# Side-chain swaps in a minibinder against an NlpC/P60 domain

The starting design was a helical minibinder of 64 residues that sat against a loop region of an NlpC/P60 domain-containing protein from Alphaproteobacteria. All structures and outcomes described here were computed, and none was confirmed by experiment.

Target sequence: MTSADPARVIAIARSWLGTPYHDQASLRDVGCDCLGLARGVWREVVGPEPFPIPPYSRDWGETGPREVLAEGARRMMIEVPPVEAGPGALVLFRMKPRAIAKHVGILTQPDTFLHAYERLGVIEEPFTPSWRRRIAFAFLFPQR

Starting design: MSESERLVALFKAIFRALVKEKGLTNLEAYKAIKKAIPPSLYKDLEKAAQEGVEELKREERERQ

Predicted starting complex, target first:
């Protein structure tokens, strides 16, 4: 499995900037959540999503011992160590010490990343050391 | 034209009218229609909203 061109991934991800936040949605310029952003970028970079995603609640995957999002991404994407994550990588953040990693972002430059955040929608902001320390898993989009 | 294609066309017309004529945001228009339909039609609405947004963006570029 070879990885997609990072420049293409970044350009597609940035085309989602300003999309409002809407739980469980994946509609560019209409509404998406953090997973919905990643799903939208996948569809444009790679193609149709290979697995149907079961209906989920906001707390799905937060309360179990399994890293369900990382496991799902591992089935479809090229996993890399977090320290090797660079521009174009999809990253999963652990936002709470005992929770699974469920917050999704896409690195756009060495010091910026793009994500959907509840009150802000899709934004690009500084990829600070604080954010970098929260990365639990990192992946590359595969080539179509 | 299939029933699904007819529903997509209908939802798209409503979506576009809500945005262009009533001044709703894309999300507001999407949510307003979604509230009025059964979940079985959500896929048709999603397609309509996506197409509607792309059409509105293209039309804006052509006016400039």
């Amino acid at each position: 499995m070879t990885s997609a061109d990072p420049a293409r991934v970044i350009a597609i991800a940035r085309s989602w900037l300003g999309t409002p936040y809407h739980d469980q949605a994946s509609l560019r310029d209409v509404g998406c959540d953090c997973l919905g952003l990643a799903r939208g970028v996948w569809r444009e970079v790679v193609g149709p999503e290979p697995f149907p995603i079961p209906p989920y609640s906001r707390d799905w995957g937060e309360t179990g011992p399994r890293e369900v999002l990382a496991e799902g991404a591992r089935r479809m994407m090229i996993e890399v160590p977090p320290v090797e994550a660079g521009p174009g990588a999809l990253v999963l953040f652990r936002m709470k010490p005992r929770a699974i990693a469920k917050h999704v972002g896409i690195l756009t430059q060495p010091d910026t990343f793009l994500h959907a955040y509840e009150r802000l929608g899709v934004i690009e902001e500084p990829f600070t050391p604080s954010w970098r320390r929260r990365i639990a898993f990192a992946f590359l989009f595969p080539q179509r | 034209m299939s029933e699904s294609e007819r529903l997509v066309a209908l939802f798209k017309a409503i979506f576009r009218a809500l945005v262009k004529e009533k001044g709703l945001t894309n999300l507001e228009a999407y949510k307003a229609i979604k509230k009025a339909i059964p979940p079985s039609l959500y896929k048709d609405l999603e397609k309509a909203a996506q197409e509607g947004v792309e059409e509105l963006k293209r039309e804006e570029r052509e006016r400039q």

On the binder's second helix, N26 hydrogen-bonded to the backbone of target D29 and touched target V30. Binder L27 lay against target P20, H22 and V30, binder Y30 against target L27 and V30, and binder K31 against target H22. On the third helix, E46 touched target L27, while E54 and K57 formed salt bridges with target R28 and D29, respectively. Each also lay near the other's partner, a like charge.

Every swap was made in the binder and judged against the incumbent, the best design up to that point.

## 1. L27->N

Binder L27, which rested on target P20, H22 and V30, became asparagine. The design scored far below the start. Asparagine kept target P20 and hydrogen-bonded to the backbone of target V30, while binder Y30 reached target H22 and binder Q50 reached target L27. These gains apparently could not replace leucine's nonpolar packing.

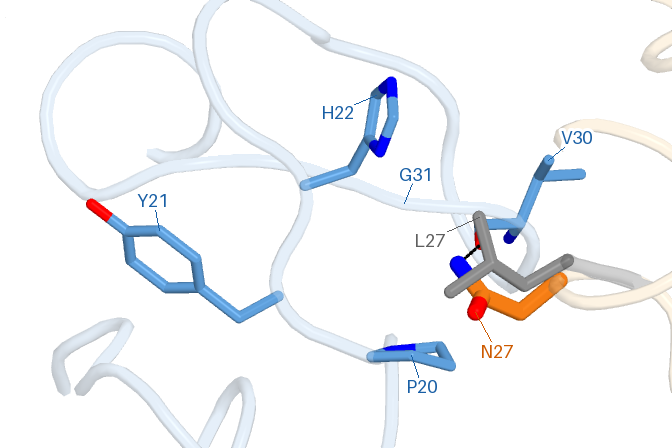
L27->N beside target P20, Y21, H22, V30 and G31, with the old side chain gray, the new one orange and target residues blue. In every panel, a dashed line is a polar contact in that particular model; the text goes by what most predictions agree on, which may be fewer bonds.

## 2. K31->I

Isoleucine replaced the lysine lying against target H22. Predicted affinity rose, and this design became the incumbent. I31 still touched the histidine, and binder Q50 now met target L27. A compact nonpolar side chain probably suited the ring better than a flexible, charged one.

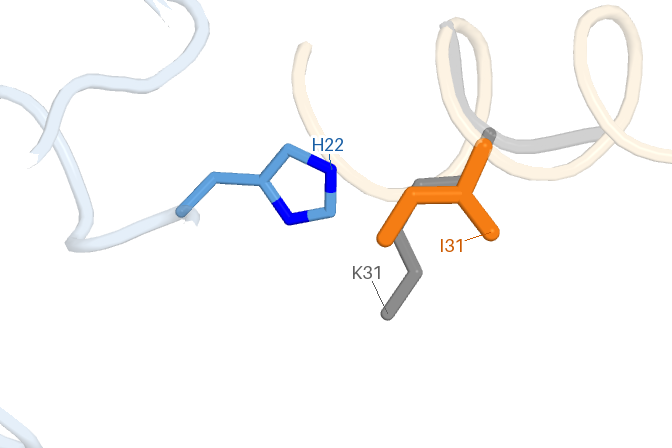
K31->I beside target H22.

## 3. L27->K

Lysine took the place of the leucine contacting target P20, H22 and V30. The modelled interface deteriorated sharply. The lysine could not be placed reliably, so its contacts were unknown, although burying a charge in this patch would plausibly be costly.

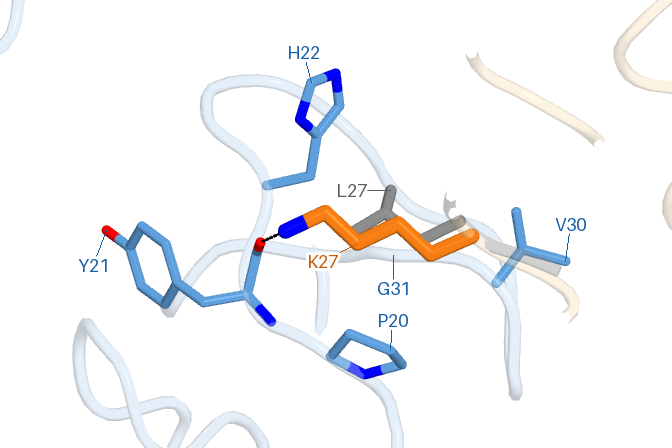
L27->K with target P20, Y21, H22, V30 and G31.

## 4. E46->M

Binder E46, which leaned on target L27, was swapped for methionine. The result scored below the incumbent. Methionine kept that contact, but binder Q50 lost its own, and binder K57 approached the like charge of target R28. Added hydrophobicity seemingly did not offset these shifts.

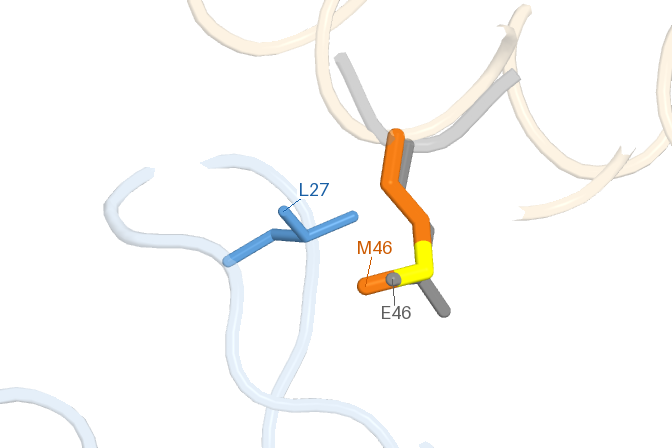
E46->M near target L27.

## 5. L27->I

The leucine seated on target P20, H22 and V30 was exchanged for its isomer, isoleucine. Predicted affinity fell. Isoleucine touched the same residues, so the contacts alone did not explain the loss. Branching closer to the backbone may have made a poorer fit.

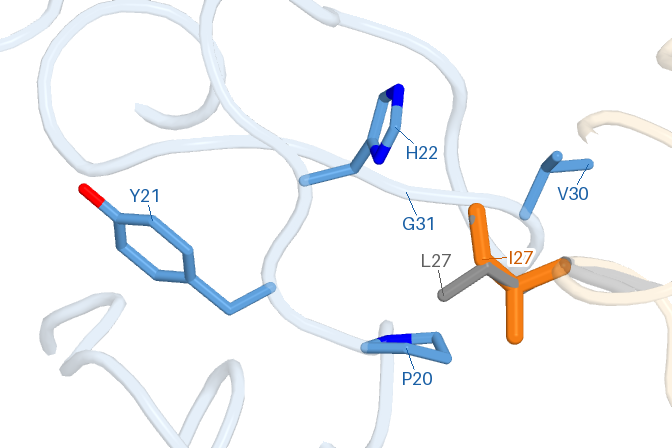
L27->I among target P20, Y21, H22, V30 and G31.

## 6. Q50->A

Binder Q50, in contact with target L27, was trimmed to alanine. The design scored about level with the incumbent, which was retained. Alanine made no persistent contact with the target, suggesting that glutamine's packing contributed little in this background.

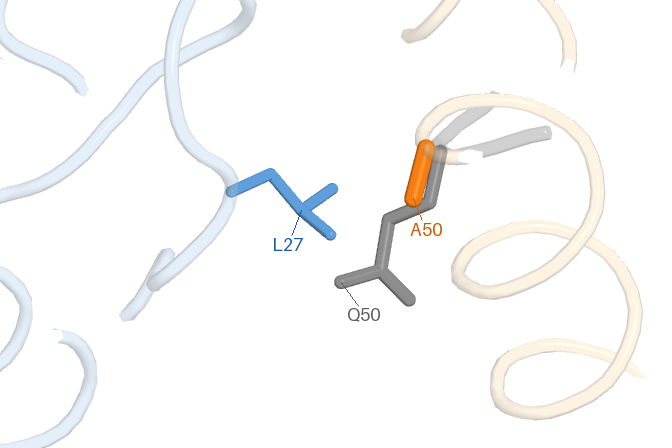
Q50->A beside target L27.

## 7. L27->M

Methionine was substituted for the leucine that spanned target P20, H22 and V30. This design was expected to be a much weaker binder. Methionine held target P20 and H22 but missed V30. Binder Q50 also left target L27, and binder K57 neared target R28. The patch appeared to require a particular shape as well as nonpolar character.

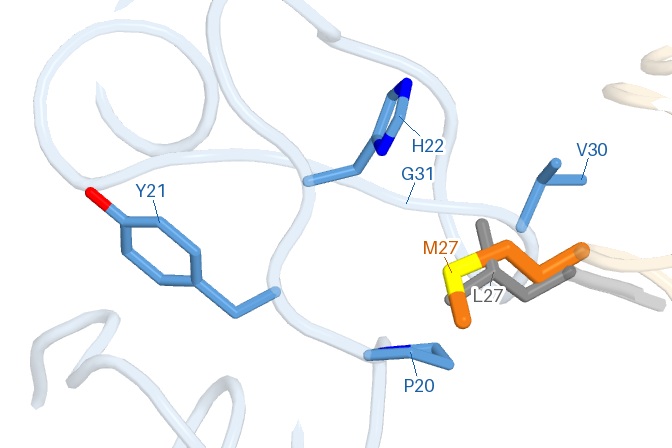
L27->M with target P20, Y21, H22, V30 and G31.

## 8. E46->W

The glutamate touching target L27 became tryptophan. The modelled interface deteriorated. Tryptophan met the same leucine, leaving no obvious cause in the contacts. Together with the methionine result, this hinted that position 46 preferred a charged or polar residue.

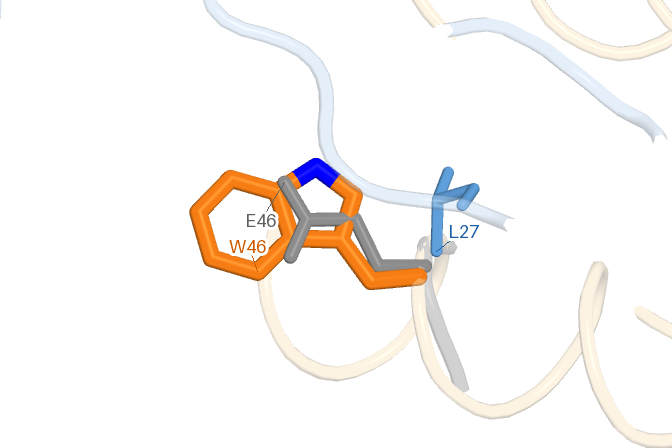
E46->W next to target L27.

## 9. V53->A

Binder V53, which only grazed target D29 and V30, was shortened to alanine. The design scored above the incumbent and replaced it, carrying K31->I along. Alanine lightly brushed target R28, D29 and V30, and binder Q50 lost contact with target L27. The contacts offered no clear explanation, though a smaller side chain may have given the loop room to settle.

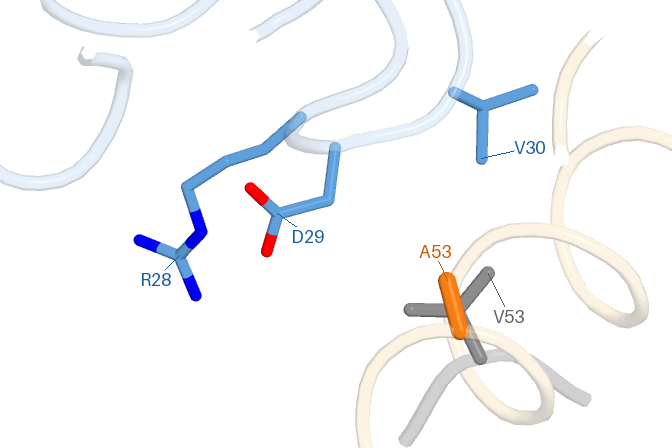
V53->A opposite target R28, D29 and V30.

## 10. E54->D

Aspartate replaced the glutamate that formed a salt bridge with target R28. Predicted affinity rose, and the swap joined K31->I and V53->A in the incumbent. D54 preserved the bridge despite lying near the negative charge of target D29, and binder Q50 regained target L27. The shorter acid perhaps held the arginine in a more favorable position.

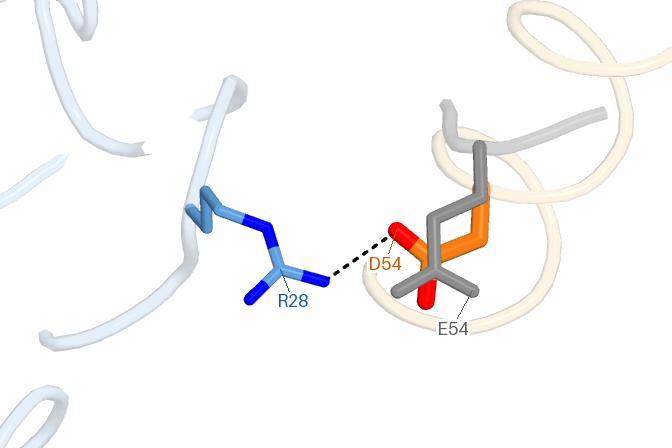
E54->D beside target R28.

## 11. Q50->D

In the incumbent, binder Q50 both touched target L27 and hydrogen-bonded to the backbone of target R28. When it became aspartate, predicted affinity fell steeply. D50 merely skimmed the leucine, and the hydrogen bond was gone. A likely reason was that a carboxylate has neither glutamine's hydrogen-bond donor nor, in aspartate, its reach.

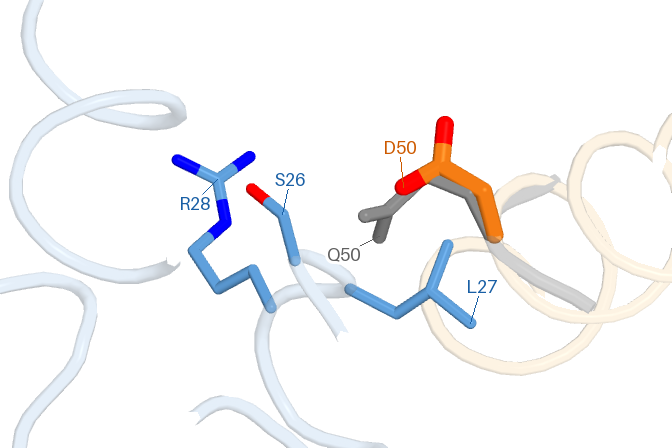
Q50->D with target S26, L27 and R28.

## 12. I31->N

The isoleucine resting on target H22 was changed to asparagine. The resulting design was expected to be a weaker binder. Asparagine scarcely reached the histidine, supporting the idea that the ring favored a nonpolar partner.

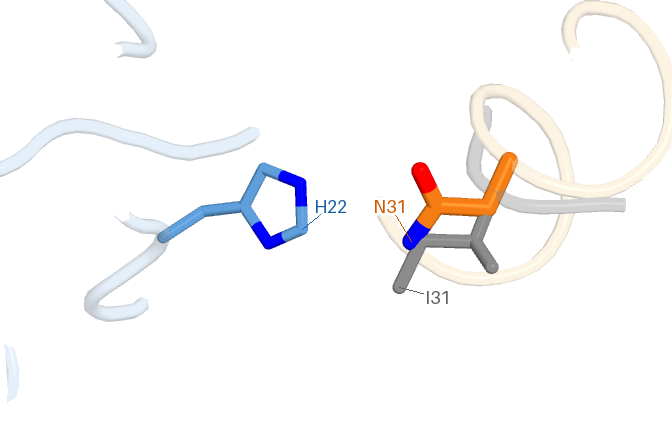
I31->N near target H22.

## 13. Q50->A

Alanine was tried again at binder Q50, which now engaged both target L27 and the backbone of target R28. The design scored far below the incumbent. Only a glancing contact with the leucine remained. The same swap had been neutral in design 6, so the hydrogen bond acquired since then probably accounted for the difference. A residue's value can depend on the swaps around it.

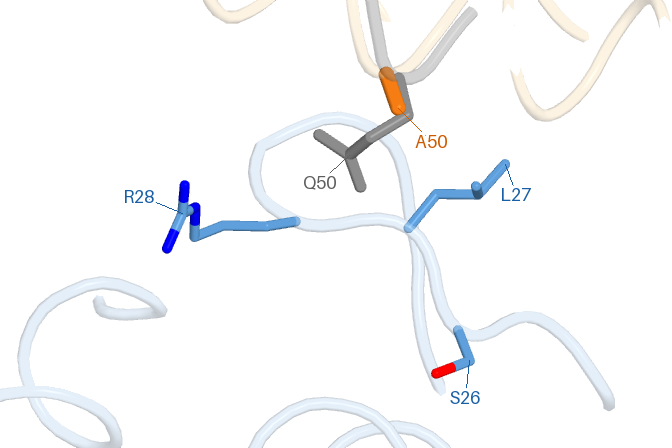
Q50->A alongside target S26, L27 and R28.

## 14. N26->Y

Binder N26, which hydrogen-bonded to the backbone of target D29 and touched target V30, became tyrosine. Predicted affinity was essentially unchanged, and asparagine stayed. Tyrosine lay against both target residues, and binder K57 added packing with target D29. The broader contact may have balanced the lost hydrogen bond.

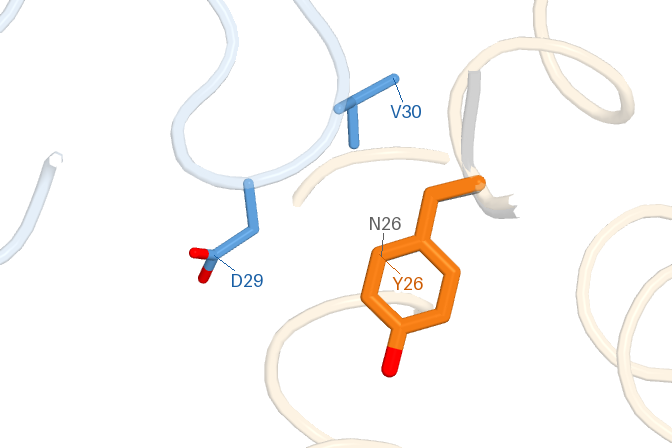
N26->Y beside target D29 and V30.

## 15. D54->Y

Tyrosine replaced the aspartate that paired with target R28 and lay near target D29. The modelled interface deteriorated. Y54 found no lasting partner, and binder Q50 lost its hydrogen bond to the backbone of target R28. Losing these links to the arginine presumably outweighed any relief from charge repulsion.

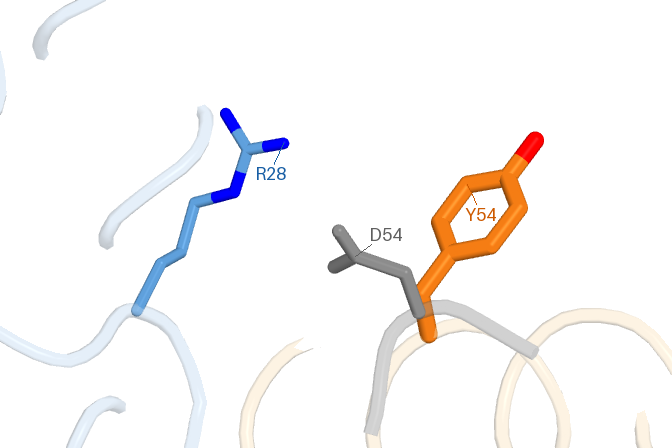
D54->Y with target R28.

## 16. K57->D

Binder K57, the salt-bridge partner of target D29, was swapped for aspartate. The design scored below the incumbent. D57 made no stable target contact, binder L27 lost target P20, and binder D54 no longer lay near target D29. Removal of the complementary charge was the likeliest cause.

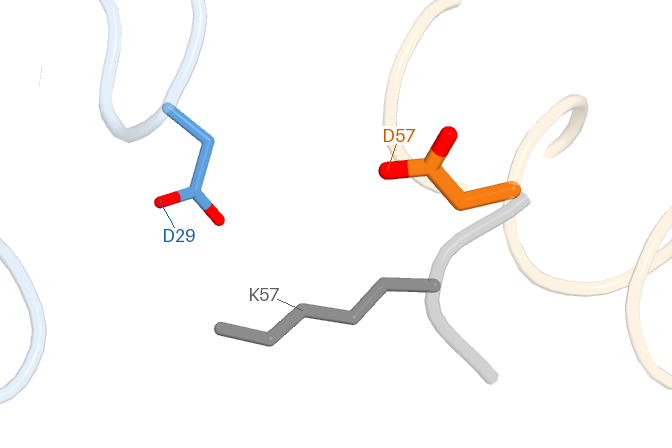
K57->D with target D29.

## 17. N26->D

Aspartate took over from the asparagine that touched target V30 and bonded to the backbone of target D29. Predicted affinity fell sharply. D26 kept target V30 but lost the hydrogen bond. Binder L27 left target P20, binder Y30 left target V30, and binder D54 drew away from target D29. Elsewhere, binder E46 formed salt bridges with target R39 and R43, and binder K43 neared the like charge of target R39. An acid unable to donate the hydrogen bond, and possibly repelled by target D29, may have shifted the whole binder.

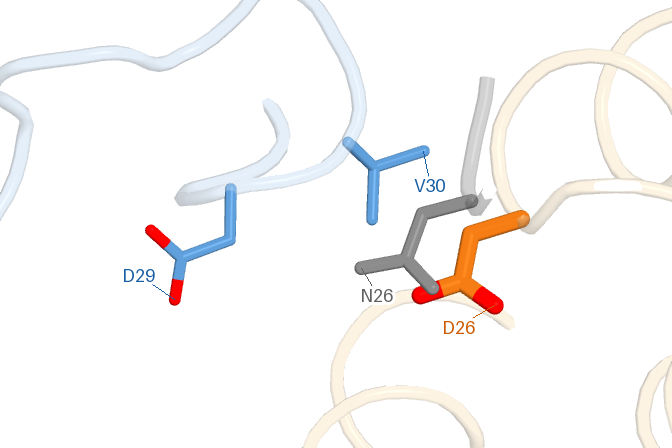
N26->D beside target D29 and V30.

## What the target wants from a binder

The best design was design 10, which combined K31->I, V53->A and E54->D. It scored far above the start, and its interface was predicted with confidence.

Final design: MSESERLVALFKAIFRALVKEKGLTNLEAYIAIKKAIPPSLYKDLEKAAQEGADELKREERERQ

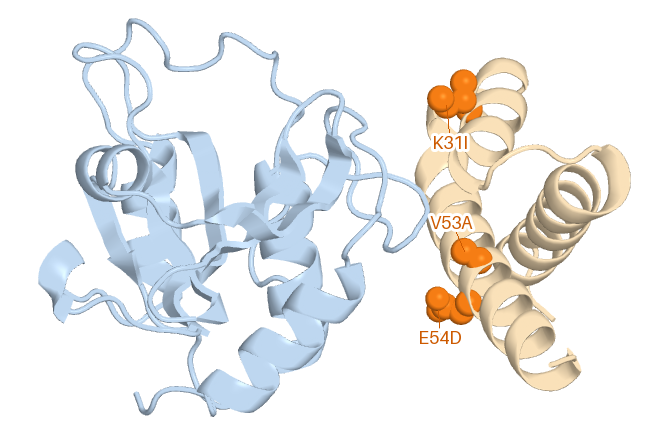
The final complex, with the target pale blue, the binder pale orange and the side chains from K31->I, V53->A and E54->D as orange spheres.

On the binder's second helix, the predictions favored well-fitted nonpolar side chains: leucine at 27 against target P20, H22 and V30, and isoleucine at 31 against target H22. Every replacement tried at 27 scored lower, even isoleucine. Position 26 accepted asparagine or tyrosine but not aspartate. Binder Y30 covered target L27 and V30, although it was never varied.

On the third helix, the predictions favored polar complementarity: glutamine at 50 to reach the backbone of target R28, aspartate at 54 to pair with its side chain, and lysine at 57 to pair with target D29. Alanine was preferred to valine at 53. They argued against large hydrophobic replacements for glutamate at 46, against breaking either salt bridge, and against shortening Q50 once its hydrogen bond had formed.